# Mutating a nanobody against a YolD-like protein

Target, a YolD-like protein from Bacillota: MKEKINRAAQFMPFDALKGLQQALREREEKMSRVSKKELTEEQNEQISCKLNLLCKGDYAEVIYYLKGHYLSLGGRVTEINAPYKYLVILNRKIPFSEIYKISLGEGKTD

Starting nanobody, numbered sequentially along the chain: DVQLQASGGGSVQAGGSLRLSCVASQNIQTFNRTGWYRQVPGSQRERVALISSRYTYYAGSVEGRFTISRDNAKNSIYLQMNNLKPEDSAVYYCRANKGDDYWGQGTQVTVSS

Every structure and binding outcome here comes from computation, and none from experiment.

1. The first candidate, R33S/Y57F/N97Y, is expected to help greatly and becomes the working design. In CDR1, R33 lies across target residues N52 to C55 and hydrogen bonds to their backbone, whereas serine just rests on L53. In CDR2, F57 keeps target L104 and trades L53 for G107, while position 97 in CDR3 loses its hold on target C55. The nanobody also shifts: its Y37 reaches target D58, its R54 forms a salt bridge with E45, and its T56 pairs backbone to backbone with D110, although its Y55 leaves E45, S48 and N52. Removing the long arginine may permit this new seating, but the mutations are not tested separately.

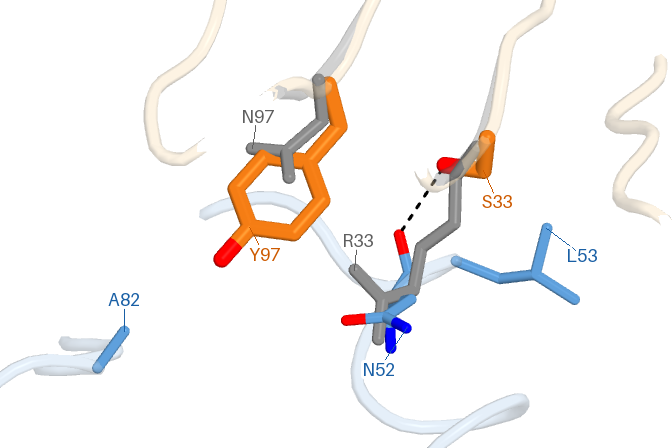
R33S and N97Y with target N52, L53 and A82, the old binder laid onto the new pose (old side chains gray, new ones orange, target residues blue). Here and below, any dashes link polar atoms that lie close in one sampled model; the text counts only contacts that most of the models share.

2. N32K/Y55M/F57Y is expected to help, and all three mutations are carried forward. K32 still touches target N52 and adds hydrogen bonds to the backbone of L51 and L54, at the end of a helix, where free carbonyls suit a lysine. M55 adds target K50 to the existing contacts with C49 and L53, a reasonable fit for a flexible, nonpolar side chain. The restored Y57 stays on target L104, and the nanobody's R54 picks up target S48. Any of these changes could contribute.

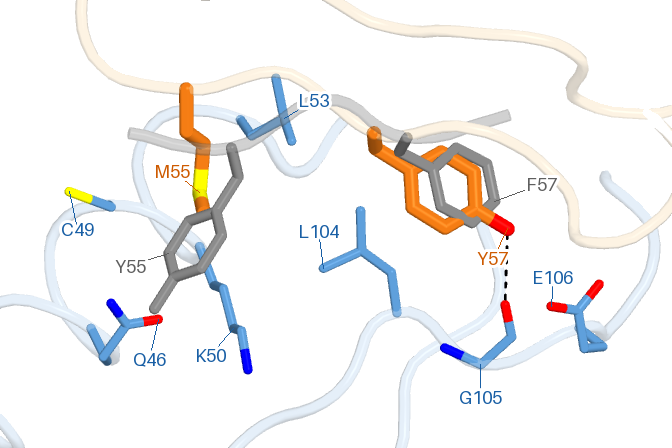
Y55M and F57Y with target C49, K50, L53, L104 and their neighbors.

3. With S33N/M55F/Y97F, the expectation is that binding is badly hurt. N33 keeps the serine's hydrogen bond to the target L53 backbone but no longer nestles against that residue. F55 exchanges target K50 for S48 and N52. Y97 lies against target C55 and K56 in the working design, and phenylalanine retains only C55. The pose moves, pulling framework Y37 off target D58 and loosening R47 there, which may be the real cost.

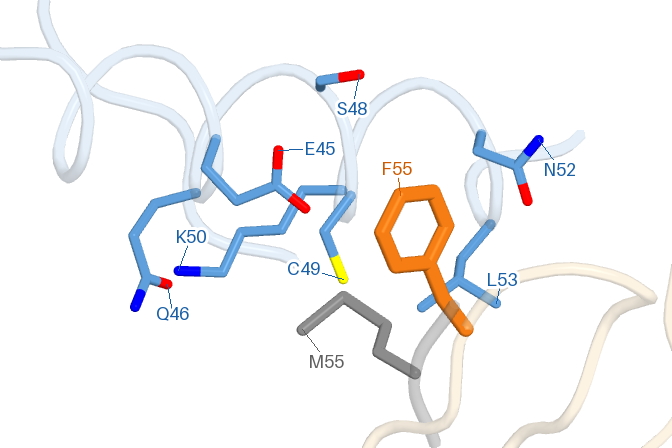
M55F with target S48, C49, K50, N52 and L53.

4. K32R/S52N/Y97D is also expected to hurt a great deal. Arginine preserves the charge at 32, yet only grazes target L51 and N52, without the lysine's backbone bonds. Position 52 loses its hydrogen bond to target N52, and D97 finds no stable partner. The nanobody's S33 and R47 also give up their bonds to the target backbone, so the damage appears to be widely spread.

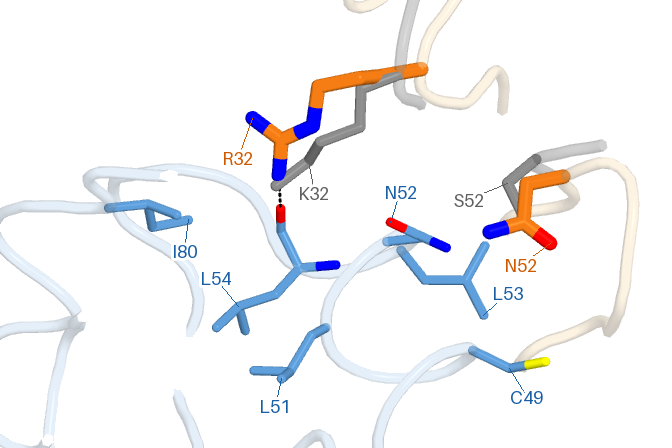
K32R and S52N beside target L51, N52, L53 and L54.

5. K32Y/S53T/R54D is expected to hurt severely, and the nanobody can no longer be placed reliably on the target. In the working design, R54 runs along target S48, C49 and N52 and pairs with E45. Aspartate is much shorter and would face that glutamate with a like charge. It is the obvious suspect, although the other mutations may share the blame.

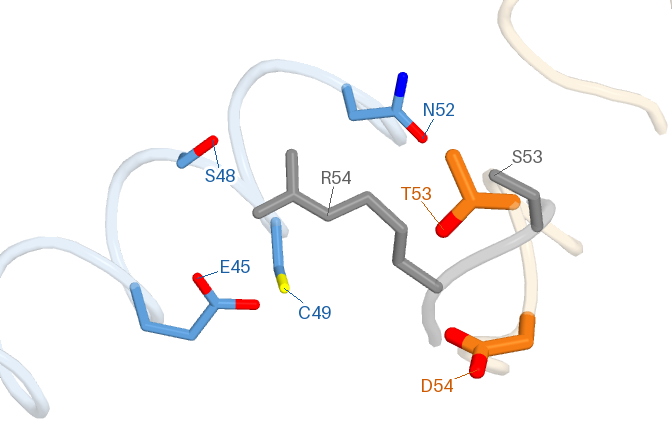
R54D and S53T laid onto the earlier design's pose, with target E45, S48, C49 and N52.

6. The combination S33P/S52N/Y97F is expected to hurt badly and again yields no trustworthy pose. Proline has neither a hydroxyl nor a backbone NH to donate to target L53, and it constrains the chain. The other mutations remove the serine that bonds to target N52 and the hydroxyl of the ring lying against C55 and K56. Their separate costs are unknown.

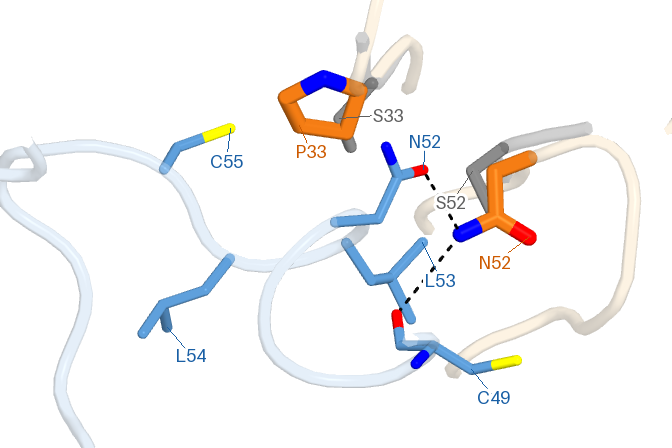
S33P and S52N with target C49 and N52 through C55.

7. Y97N alone is expected to make little difference, so the working design keeps tyrosine. Asparagine replaces the ring's contact with target C55 and K56 by a hydrogen bond to the N52 backbone. Nearby bonds rearrange: the nanobody's S33 switches from the backbone of target L53 to that of N52, and its R95 takes up L53. These exchanges seem to balance, so a ring is not essential at 97.

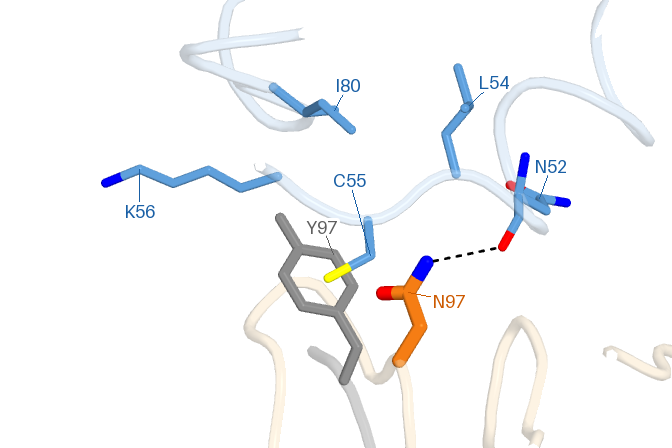
Y97N with target N52, L54, C55 and K56.

8. T30S/S52N/M55F is expected neither to help nor to hurt appreciably, and is not adopted. Position 30 has no lasting contact in either form. The new asparagine at 52 bonds to the backbone of target C49, while F55 leaves target L53 and lies among Q46, C49, K50 and T109. Since S52N and M55F are tolerated here, the earlier losses involving them probably depend on the accompanying mutations.

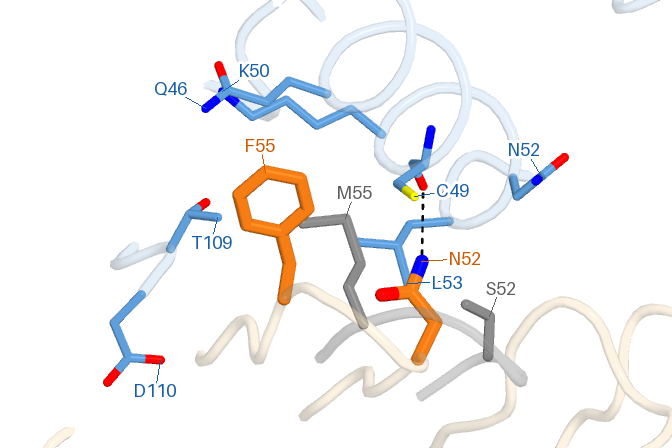
M55F and S52N with target Q46, C49, K50, L53 and T109.

9. The single mutation R95E is expected to hurt severely, leaving no credible pose. In CDR3, R95 leans on target C55, hydrogen bonds to the K56 backbone and forms a salt bridge with D58. Glutamate cannot donate that hydrogen bond and would repel D58. With nothing else changed, this is good evidence that the modelled interface depends on the arginine.

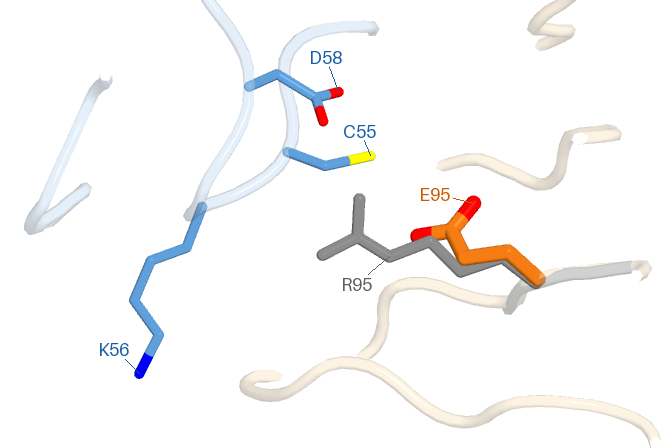
R95E laid onto the earlier design's pose, with target C55, K56 and D58.

10. Y97M is expected to hurt a great deal. Methionine keeps target C55 but loses K56, and framework Y37 no longer lies against target D58. Asparagine also gives up K56 without a penalty, so that loss alone is not the explanation. Position 97 may need a group able to hydrogen bond, which tyrosine and asparagine both offer.

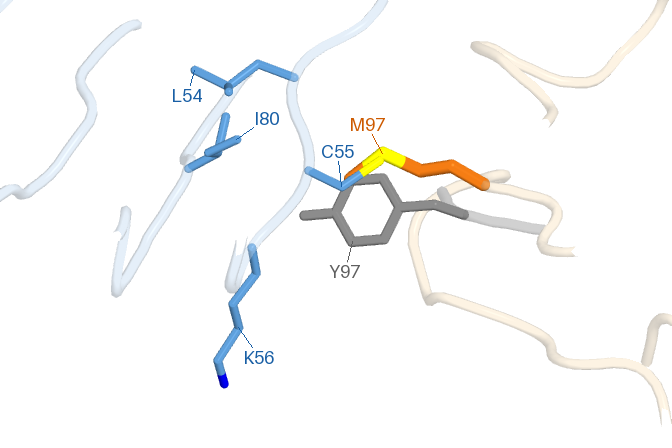
Y97M near target L54, C55, K56 and I80.

11. S53D is expected to help and joins the working design. This CDR2 serine only brushes target N52, and the aspartate makes no persistent contact at all. An effect on the loop's shape or on overall charge is possible, but the contacts do not explain the gain.

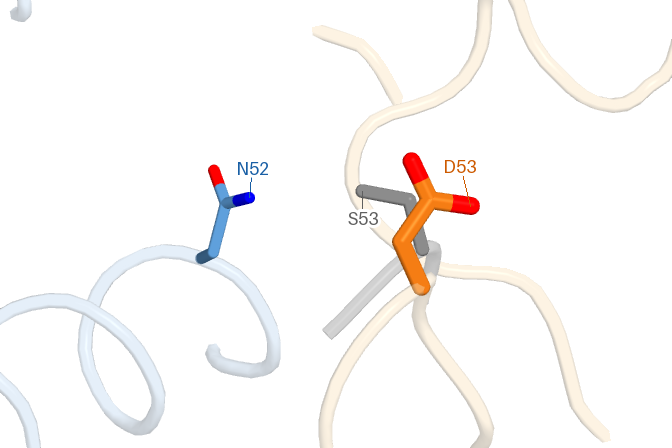
S53D with target N52.

12. Y58F/A59G is expected to hurt badly, with no dependable pose. Y58 pairs with target K108 through the backbone, which phenylalanine could in principle also do, and A59 only skims target E106 and G107. Glycine may make this stretch too flexible to pair well, or the tyrosine hydroxyl may matter in some way, but the contacts settle neither idea.

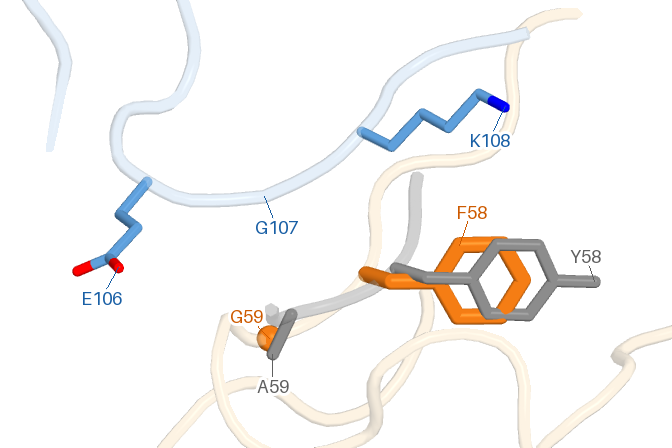
Y58F and A59G laid onto the earlier design's pose, with target E106, G107 and K108.

13. S33N/T56S/D101L is expected to hurt substantially, despite some new contacts. N33 adds a hydrogen bond to the backbone of target N52, and L101 reaches target C55. However, S56 loses the backbone pairing with target D110, the nanobody's M55 leaves T109, and its Y37 and R47 both lose interactions with D58. Threonine's branched side chain favors an extended backbone, so serine may hold this segment less well. Both candidates carrying S33N weaken the grip on D58, which makes that mutation suspect too.

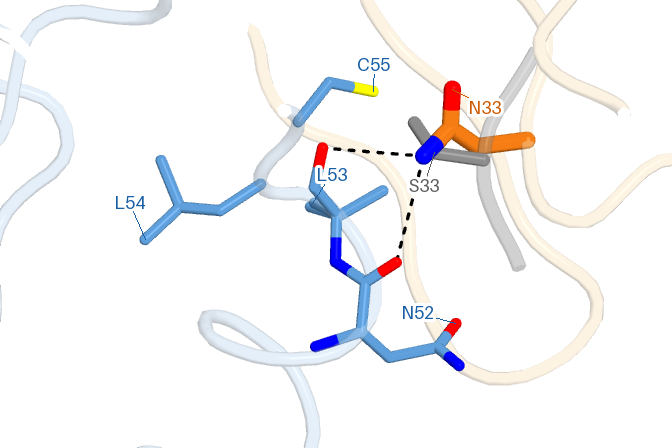
S33N with target N52, L53, L54 and C55.

14. For S33E/S52D/Y57H, binding is expected to be severely hurt, and no clear pose emerges. Both serines sit by target L53, where carboxylates would be costly to bury. Y57 in the working design spans target L104, G107 and T109 and hydrogen bonds to the E106 backbone. The smaller histidine would probably struggle to do all of that, so each mutation has a plausible cost.

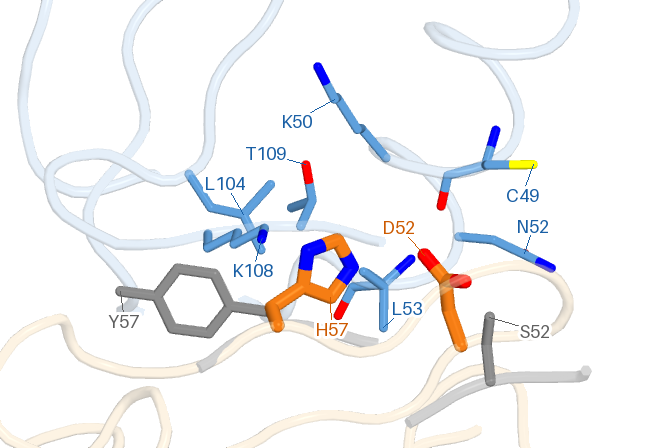
Y57H and S52D laid onto the earlier design's pose, with target N52, L53, L104, K108 and T109.

15. K32N/Y58I is expected to help, and the pair is carried forward. By this stage K32 simply touches target N52, without its earlier backbone bonds, and the original asparagine does the same. I58 preserves the backbone pairing with target K108, so tyrosine is dispensable there. Framework G60 now extends the pairing to target E106, and the nanobody's L50 gains C55, although its E63 loses a salt bridge to K108. Isoleucine's preference for strands could explain the longer pairing, but its effect cannot be separated from that of K32N.

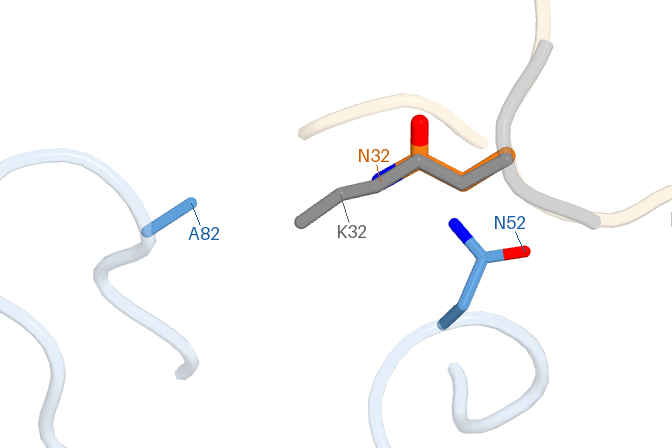
K32N with target N52 and A82.

16. On its own, S33I is expected to hurt greatly. Isoleucine touches more of the target, from N52 through C55, but gives up the hydrogen bond to the L53 backbone. The nanobody's N32 comes off target N52, and its L50 comes off C55. A bulky nonpolar group probably covers backbone that needs a polar partner while holding neighboring residues away.

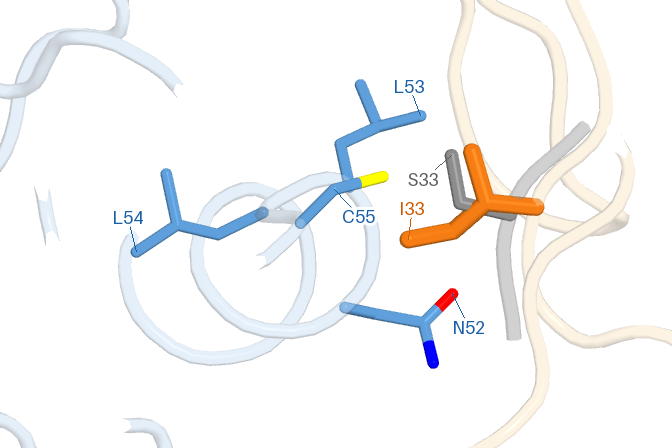
S33I beside target N52, L53, L54 and C55.

17. N32S/T56D/G99D is expected to hurt badly. S32 maintains contact with target N52, and D99 hardly reaches target A82. The larger change is along the target's terminal strand, where the nanobody's D56 fails to pair with D110, its M55 loses T109 and its G60 loses E106. Aspartate is a poor strand former and could be repelled by D110. Serine also loses this pairing, which suggests that threonine's shape matters, though neither replacement is tested alone.

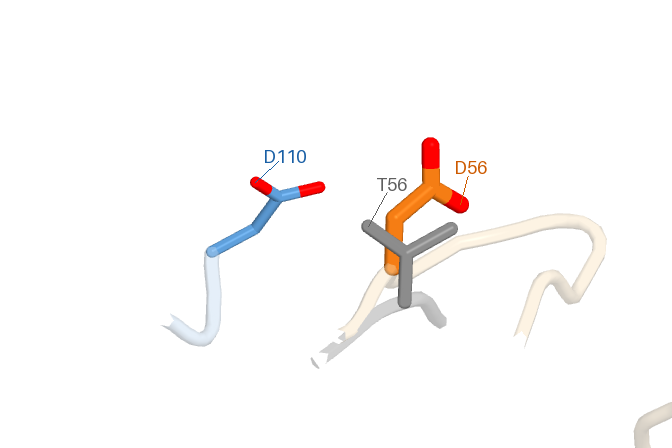
T56D with target D110.

18. R54H/I58A/Y97S is expected to hurt severely, and the model cannot settle on a pose. Histidine lacks the reach and dependable charge that R54 brings to target E45. Alanine removes the branched side chain from the segment paired with target K108, and serine is probably too short to cover target C55 and K56. Several parts of the interface are likely weakened together.

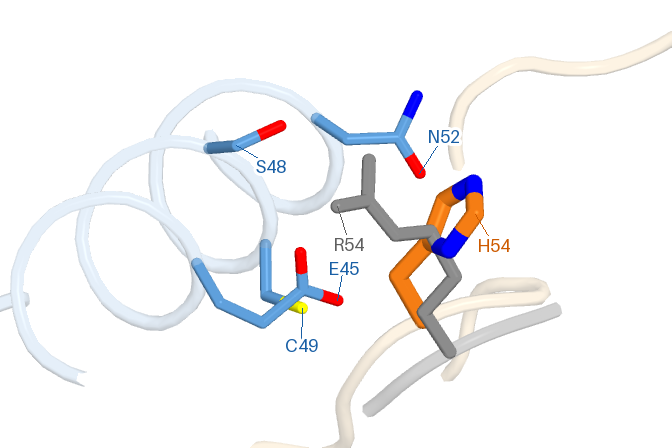
R54H laid onto the earlier design's pose, with target E45, S48, C49 and N52.

19. L50M/Y97T is expected to hurt, though less drastically, and the working design stands. L50 sits against target L53 and C55, which methionine only grazes, and T97 keeps target C55 but not K56. In CDR1, N32 leaves target N52 and S33 loses its bond to the L53 backbone. The fit around the end of the target helix appears to loosen, through either mutation or both.

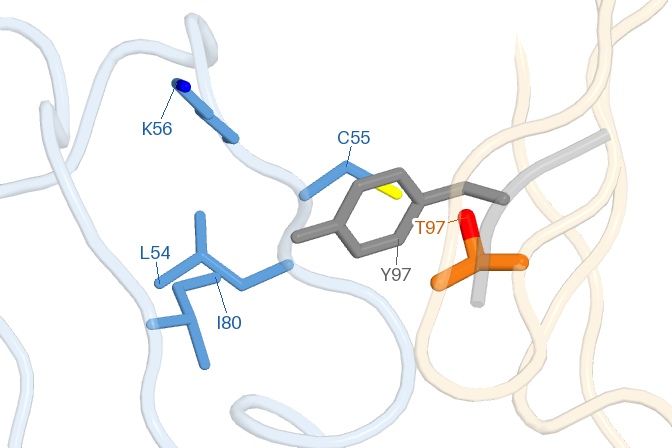
Y97T with target L54, C55, K56 and I80.

The best design is candidate 15, which differs from the start by R33S/S53D/Y55M/Y58I/N97Y, positions 32 and 57 having returned to their original residues. Together these mutations are expected to help greatly, and the interface is predicted with confidence.

Final sequence: DVQLQASGGGSVQAGGSLRLSCVASQNIQTFNSTGWYRQVPGSQRERVALISDRMTYIAGSVEGRFTISRDNAKNSIYLQMNNLKPEDSAVYYCRAYKGDDYWGQGTQVTVSS

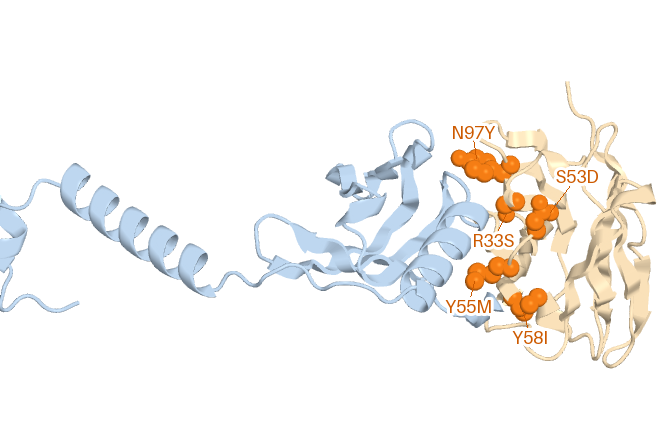
The whole final complex, with the target pale blue, the nanobody pale orange and the side chains that differ from the start as orange spheres.

The predictions favor a binder that holds the target's helix, the following loop and the terminal strand together. Positive side chains should meet the target's acids, with R54 at E45, and R95 and framework R47 at D58, supported by a hydrogen bond from Y37. Around target C49, L53 and C55, the favored partners are the nonpolar L50 and M55, along with a small serine at 33 that bonds to the backbone. Position 97 takes tyrosine, or asparagine about equally well. Along target E106 to D110, the binder's T56, I58 and G60 pair through the backbone, apparently aided by branched side chains at 56 and 58, while the ring of Y57 covers L104, G107 and T109. Aspartate is favored at binder position 53, for no evident reason in the contacts.

The clearest things to avoid are a charge reversal at 95, isoleucine at 33 and methionine at 97, each predicted to be very costly alone. Combined mutations also argue, less directly, against replacing R54 or T56, putting acids beside target L53, or placing glycine at 59. Extra contact is not enough in these models when it comes at the expense of backbone hydrogen bonds or the hold on target D58.